The binder, a nanobody, covers a mostly helical surface of a transcriptional repressor from Actinomycetota, where charged side chains lie among nonpolar and aromatic ones. Nothing here is measured: all structures and effects on binding are computed.

Target sequence: MTTGSRGPEKRRNSSRRNLILEHLQGVDRFLSSQEIHKQMKSRGESLGLATVYRQLEILVDEGHLDSIVSPQGEKLFRHCGVDESHHHHIICRKCGMTRQIEISEVEEMAELAAKRYKFTEVTHNLEIFGLCEKCS

Starting nanobody: QVQLQESGGGLVQAGGSLRLSCAASGSIFNILALGWYRQAPGKLRELVAAIIGGGIIDYADSVKGRFTISRDNAKNTVYLQMNSLKAEDTAVYYCNAFIQQGYRTEDYWGQGTQVTVSS

Modelled complex:
Amino acid sequence: MTTGSRGPEKRRNSSRRNLILEHLQGVDRFLSSQEIHKQMKSRGESLGLATVYRQLEILVDEGHLDSIVSPQGEKLFRHCGVDESHHHHIICRKCGMTRQIEISEVEEMAELAAKRYKFTEVTHNLEIFGLCEKCS
Amino acid sequence: QVQLQESGGGLVQAGGSLRLSCAASGSIFNILALGWYRQAPGKLRELVAAIIGGGIIDYADSVKGRFTISRDNAKNTVYLQMNSLKAEDTAVYYCNAFIQQGYRTEDYWGQGTQVTVSS
Repeated sequence: MTTGSRGPEKRRNSSRRNLILEHLQGVDRFLSSQEIHKQMKSRGESLGLATVYRQLEILVDEGHLDSIVSPQGEKLFRHCGVDESHHHHIICRKCGMTRQIEISEVEEMAELAAKRYKFTEVTHNLEIFGLCEKCS
Repeated sequence: QVQLQESGGGLVQAGGSLRLSCAASGSIFNILALGWYRQAPGKLRELVAAIIGGGIIDYADSVKGRFTISRDNAKNTVYLQMNSLKAEDTAVYYCNAFIQQGYRTEDYWGQGTQVTVSS
């Protein structure tokens, strides 16, 4: 068994993690790992795609990023806000522009389904994909 | 749990070739990435090559054009074909599996296999 997180490697991984998080804090939209990698590379960062992807998944696990799956099956990532406890999004499938939406009918449907089928502790996901005004 | 077993390392002359294999066994459910890292004495472990979600392949710049990573999904095995080997490729090579286990991600590492390139 090998450990890769002691001393210098741990500092390197923390620095990489912080670079990616800081980048996404400045970009308020859902982006693929390839898009994020391209943006960071254009800023002069030398991180490889596999490194970016790995850090994105870790940041999701730690609660710093949201991830969703696009209709095409592509995983997309976005920085979490301070109050991102239960939100739905409408997302431009072309440019990634994202707005938080509130759809109370979805919450009601989830509650009704839970009662009807006698489930507890239910959760749900809803994201809406379309084209924003600029990309229409 | 996931177990990784590397093989194929050894001593080779500069300009030569080696093929590394890494067989994964155990609870291999949602593999996010499979790859090879290496560590030379006194240096940090570095990525060599990885296959990430959707089959996208990433290589370290120092090995592009010389190394090829591939995967046999039926055997849960990842390979690293190393051609045109140089002295600076001398390192312990580690297989890595980055796996989604339910809601958490986890890393698994092999014991490592030594590659030594002589002049």

Residues are numbered sequentially along each chain, not by an antibody scheme. Every change is made to the binder, whose variable loops are CDR1, CDR2 and CDR3. Each variant is built from and compared with the current lead, initially the starting nanobody.

Q: Phenylalanine 98 to arginine replaces a CDR3 ring resting against the target's Arg54 and Glu57. Which is predicted to bind more strongly, the variant or the current lead?

A: The current lead. The variant cannot be placed reliably, so its contacts are unknown. Arginine probably sacrifices the ring's packing while bringing positive charge close to target Arg54.

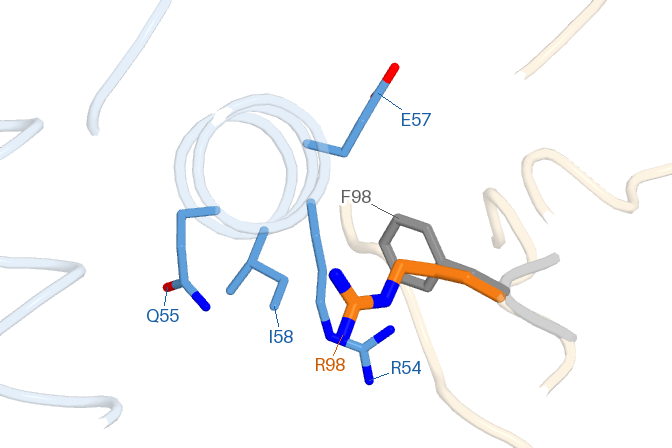
Phenylalanine 98 to arginine is overlaid on the lead's pose, with the old side chain gray, the new one orange, and target Arg54, Gln55, Glu57 and Ile58 blue. Throughout, dashed lines are the polar contacts of just the one model drawn; some don't hold up in repeat predictions, and the text doesn't count them.

Q: In CDR3, Asp107 forms a salt bridge with the target's Arg54. True or false: changing aspartate 107 to tryptophan strengthens binding.

A: False; predicted binding gets weaker, and Asp107 stays. No dependable structure emerges, but a bulky neutral ring presumably cannot make up for the lost charge pairing.

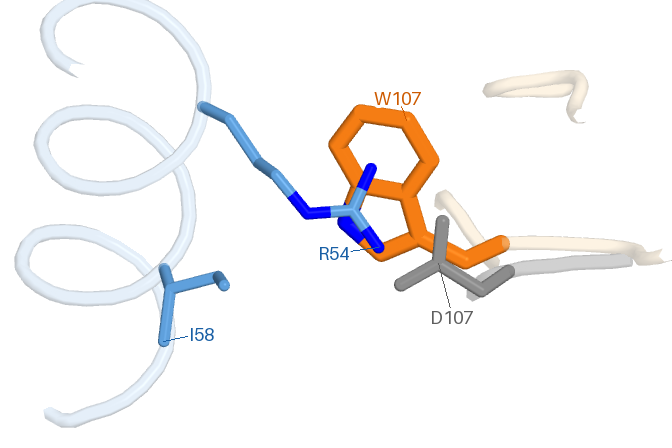
Aspartate 107 to tryptophan is overlaid on the lead's pose beside target Arg54 and Ile58.

Q: Asn96, also in CDR3, hydrogen-bonds to the target's Arg54. What does asparagine 96 to arginine do to affinity?

A: It lowers predicted affinity and is dropped. The new contacts are uncertain. A likely cause is that target Arg54 loses a hydrogen-bond acceptor and faces a long side chain of its own charge.

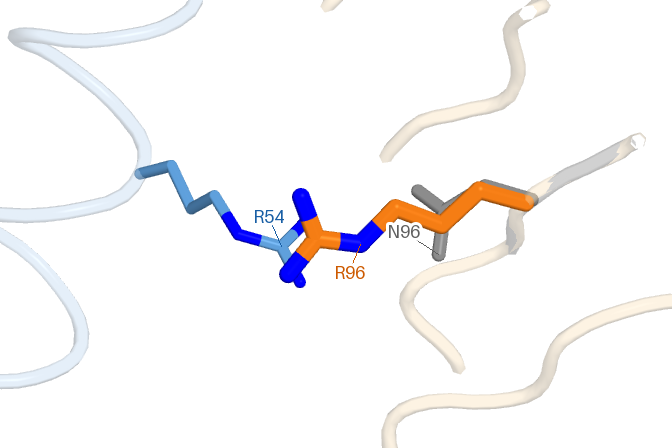
Asparagine 96 to arginine is superimposed on the lead's pose near target Arg54.

Q: Asp58 in CDR2 nestles against the target's Leu49 and Ala50 and hydrogen-bonds to their backbone. How does aspartate 58 to tyrosine rank against the current lead?

A: The lead is expected to bind more strongly, and the variant finds no clear placement. Backbone NH groups at the start of a helix welcome a small, negative acceptor, a role that tyrosine probably cannot fill here.

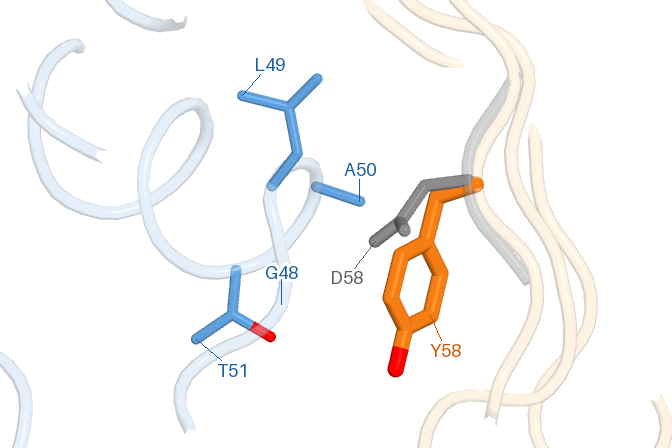
Aspartate 58 to tyrosine is overlaid on the lead's pose by target Gly48, Leu49, Ala50 and Thr51.

Q: Ile56 in CDR2 leans on the target's Gln34. True or false: isoleucine 56 to tyrosine tightens binding.

A: False; computed binding is essentially unchanged, so the lead keeps isoleucine. Tyrosine retains the packing and hydrogen-bonds to target Gln34 and Glu74, while the binder's Tyr37 gains a hydrogen bond to target Arg54. These bonds may only repay the cost of displacing water.

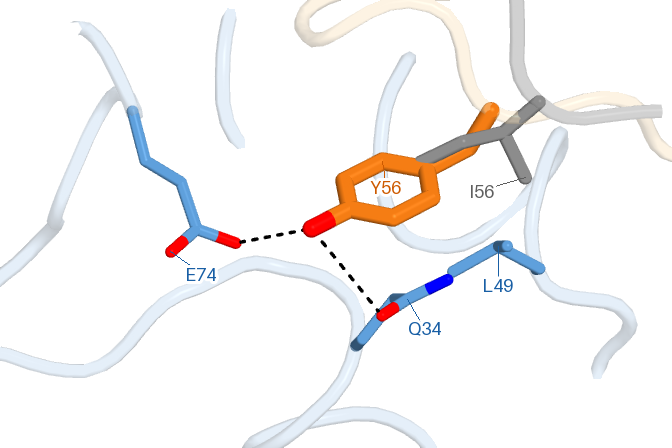
Isoleucine 56 to tyrosine appears with target Gln34, Leu49 and Glu74.

Q: Leu32 in CDR1 lies against the target's Tyr53 and Glu57. How does leucine 32 to methionine affect affinity?

A: Modelled affinity falls, and leucine stays. The variant's position is unresolved. Both side chains are nonpolar, so leucine's branched shape may simply fit better than the more flexible methionine.

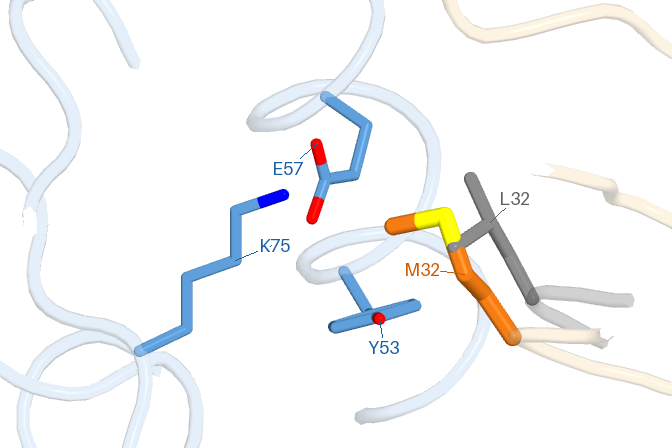
Leucine 32 to methionine is shown near target Tyr53, Glu57 and Lys75.

Q: Threonine 105 to asparagine alters a CDR3 residue that only grazes the target's Glu57 and Asp61. Which binds more strongly, variant or lead?

A: The current lead, by prediction. The variant has no trustworthy bound structure, and threonine's faint contacts do not explain the loss. Its branched side chain might help shape the loop.

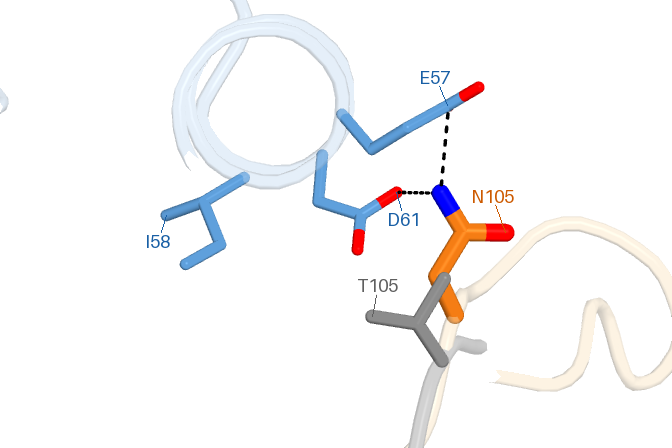
Threonine 105 to asparagine appears beside target Glu57, Ile58 and Asp61.

Q: The binder's Gly53, in CDR2, makes no consistent contact with the target. True or false: glycine 53 to aspartate strengthens binding.

A: True; predicted binding improves, and this variant becomes the current lead. The new aspartate rests against the target's Tyr53. It probably adds contact where there was no side chain, and replacing glycine may also steady the loop.

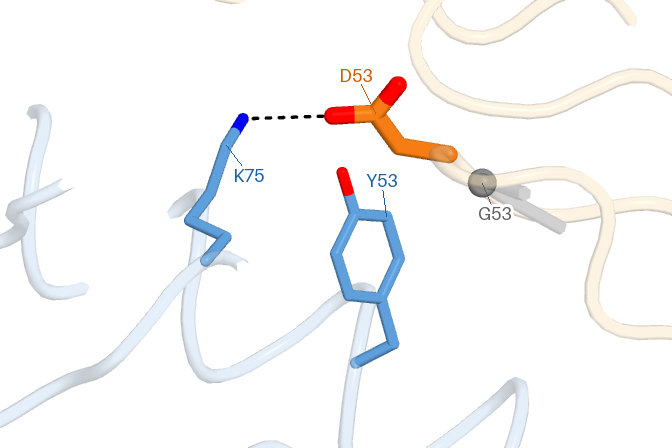
Glycine 53 to aspartate is shown with target Tyr53 and Lys75.

Q: In this lead, the binder's Phe98 still presses on the target's Arg54 and Glu57. What does phenylalanine 98 to arginine do to affinity now?

A: It lowers predicted affinity sharply, so Phe98 remains. Again no reliable complex emerges. The binder's new Asp53 apparently does not compensate for losing the ring.

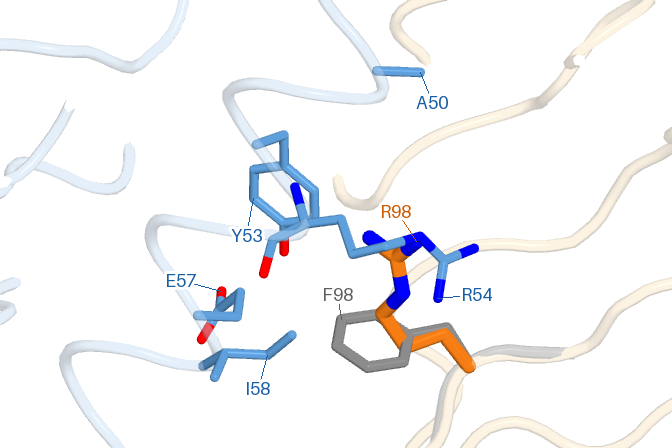
Phenylalanine 98 to arginine is overlaid on the lead's pose among target Ala50, Tyr53, Arg54, Glu57 and Ile58.

Q: Aspartate 58 to leucine replaces the CDR2 side chain that hydrogen-bonds to the backbone of target Leu49 and Ala50. Is the variant or the current lead the stronger binder?

A: The lead, by a wide predicted margin, and the variant's placement is uncertain. Leucine is near aspartate in size, but its side chain cannot accept hydrogen bonds. Together with the tyrosine result, this suggests that the site needs aspartate's polar chemistry.

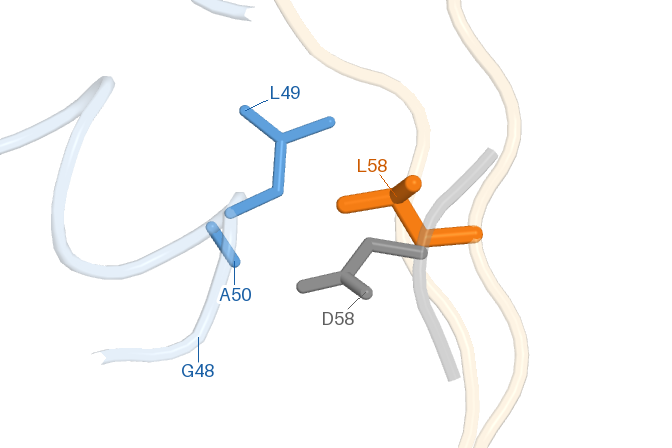
Aspartate 58 to leucine appears next to target Gly48, Leu49 and Ala50.

Q: Ala33 in CDR1 has no lasting contact with the target. True or false: alanine 33 to isoleucine improves binding.

A: True; modelled binding is stronger, and Ile33 joins Asp53 in the current lead. Isoleucine reaches the target's Tyr53 and Arg54, probably filling a gap beside the ring and the arginine's hydrocarbon stem. The gain comes although the binder's Arg45 loses a backbone hydrogen bond to target Glu9.

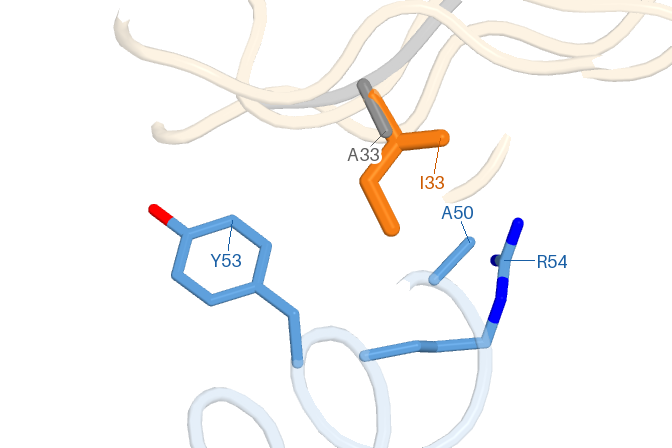
Alanine 33 to isoleucine is shown with target Ala50, Tyr53 and Arg54.

Q: The binder's Asp53 sits against the target's Tyr53. What does aspartate 53 to glutamate do to affinity?

A: Nothing meaningful; predicted affinity holds steady, and aspartate stays. Glutamate keeps the packing, hydrogen-bonds to target Tyr53 and forms a salt bridge with target Lys75. It also approaches the target's Glu57, and that repulsion may cancel the benefit.

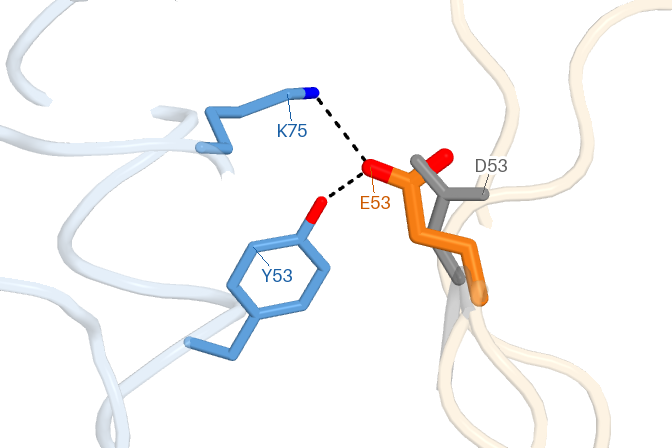
Aspartate 53 to glutamate appears beside target Tyr53 and Lys75.

Q: Isoleucine 33 to aspartate changes the CDR1 residue now touching the target's Tyr53 and Arg54. How does this variant rank against the current lead?

A: The lead is predicted to bind far more strongly, and the variant has no convincing placement. Although target Arg54 offers an opposite charge, this spot seems to call for nonpolar packing, and burying a carboxylate is costly.

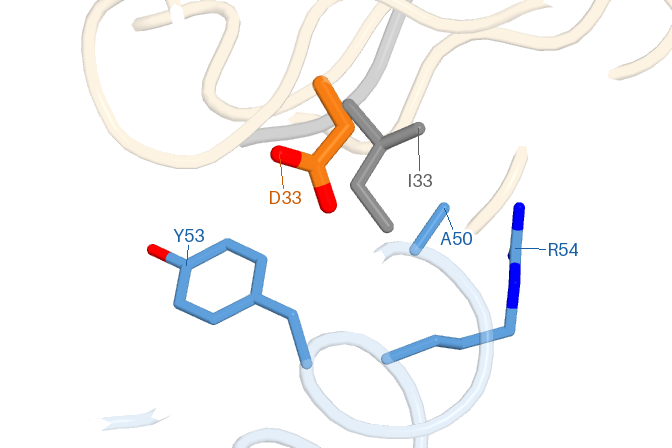
Isoleucine 33 to aspartate is superimposed on the lead's pose with target Ala50, Tyr53 and Arg54.

Q: The binder's Phe98 now contacts the target's Arg54, Glu57 and Ile58. True or false: phenylalanine 98 to aspartate strengthens binding.

A: False; computed binding is much weaker, and the change is discarded. Its contacts cannot be assigned. Since both charges fare badly here, loss of the broad nonpolar ring is the simplest explanation.

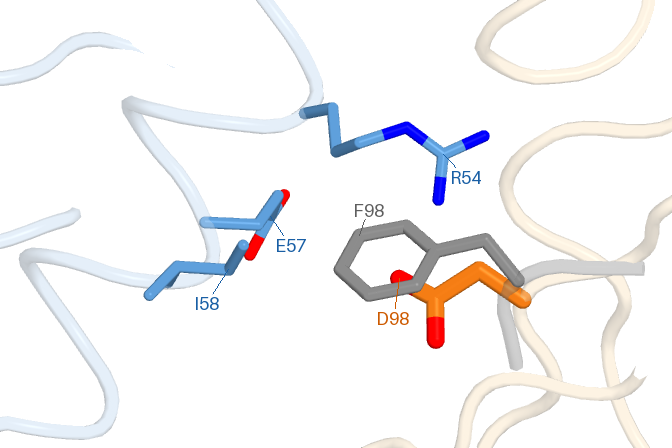
Phenylalanine 98 to aspartate is overlaid on the lead's pose near target Arg54, Glu57 and Ile58.

Q: Gln100 in CDR3 just brushes the target's Glu57 and Lys75. What happens to affinity on changing glutamine 100 to arginine?

A: Predicted affinity rises, and the variant becomes the current lead. Arginine forms salt bridges with target Glu57 and Asp61 and hydrogen-bonds to that glutamate's backbone, which likely outweighs repulsion from nearby target Lys75. Elsewhere, binder Leu32 regains contact with target Tyr53, and binder Thr105 settles against target Asp61, adding a backbone hydrogen bond.

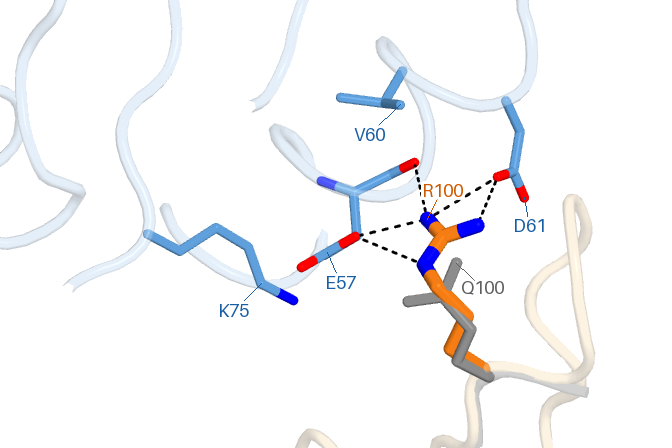
Glutamine 100 to arginine is shown among target Glu57, Val60, Asp61 and Lys75.

Q: Isoleucine 33 to arginine replaces the CDR1 side chain lying on the target's Tyr53 and Arg54. Which binds more strongly, the variant or the current lead?

A: The lead is far stronger in the prediction and is retained. The variant's bound arrangement is unclear. As with aspartate, a charge probably suits this packing site poorly, and arginine may also repel target Arg54.

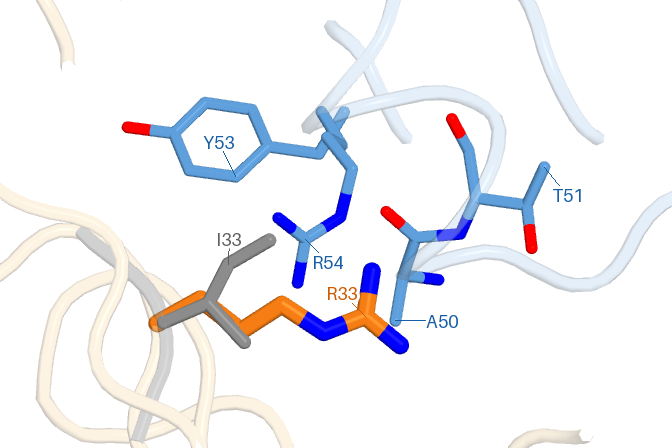
Isoleucine 33 to arginine is overlaid on the lead's pose by target Ala50, Thr51, Tyr53 and Arg54.

The best design overall combines glycine 53 to aspartate, alanine 33 to isoleucine and glutamine 100 to arginine. It is predicted to bind far better than the starting nanobody, with moderate confidence in the modelled interface.

Final sequence: QVQLQESGGGLVQAGGSLRLSCAASGSIFNILILGWYRQAPGKLRELVAAIIDGGIIDYADSVKGRFTISRDNAKNTVYLQMNSLKAEDTAVYYCNAFIRQGYRTEDYWGQGTQVTVSS

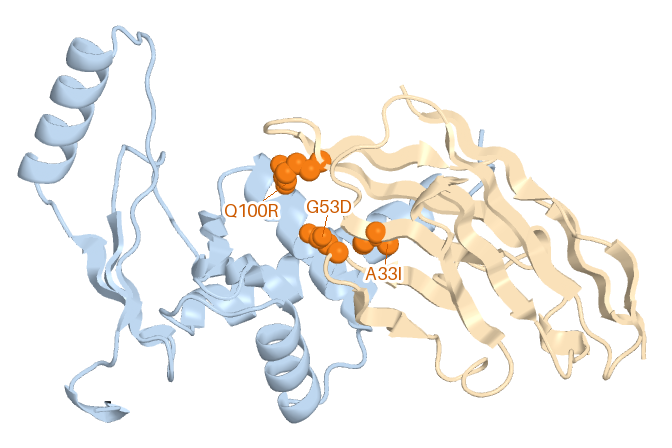
The final complex shows the target in pale blue and the binder in pale orange, with the side chains that differ from the start as orange spheres.

The predictions favor a binder that covers the target helix bearing Tyr53, Arg54 and Glu57 with well-shaped nonpolar side chains: leucine at binder position 32, isoleucine at 33 and phenylalanine at 98. Around these, they favor matched polar partners. Binder Asn96 and Asp107 engage target Arg54, binder Asp58 accepts backbone hydrogen bonds from target Leu49 and Ala50, and binder Arg100 pairs with target Glu57 and Asp61.

Either acidic residue suits binder position 53, where the final model has aspartate bonding to target Tyr53 and Lys75. Threonine is preferred over asparagine at binder position 105. The framework's Leu44 and Arg45 meet the target around Glu9 and Arg12, but no variant tests their importance.

The predictions argue against a charge at binder position 33 or 98, arginine at 96, methionine at 32, and trading the aspartates at 58 and 107 for nonpolar or aromatic residues. Extra hydrogen bonds alone, as at binder position 56, need not help. The modelled gains come from keeping established contacts and giving underused loop positions side chains that complement the neighboring target surface.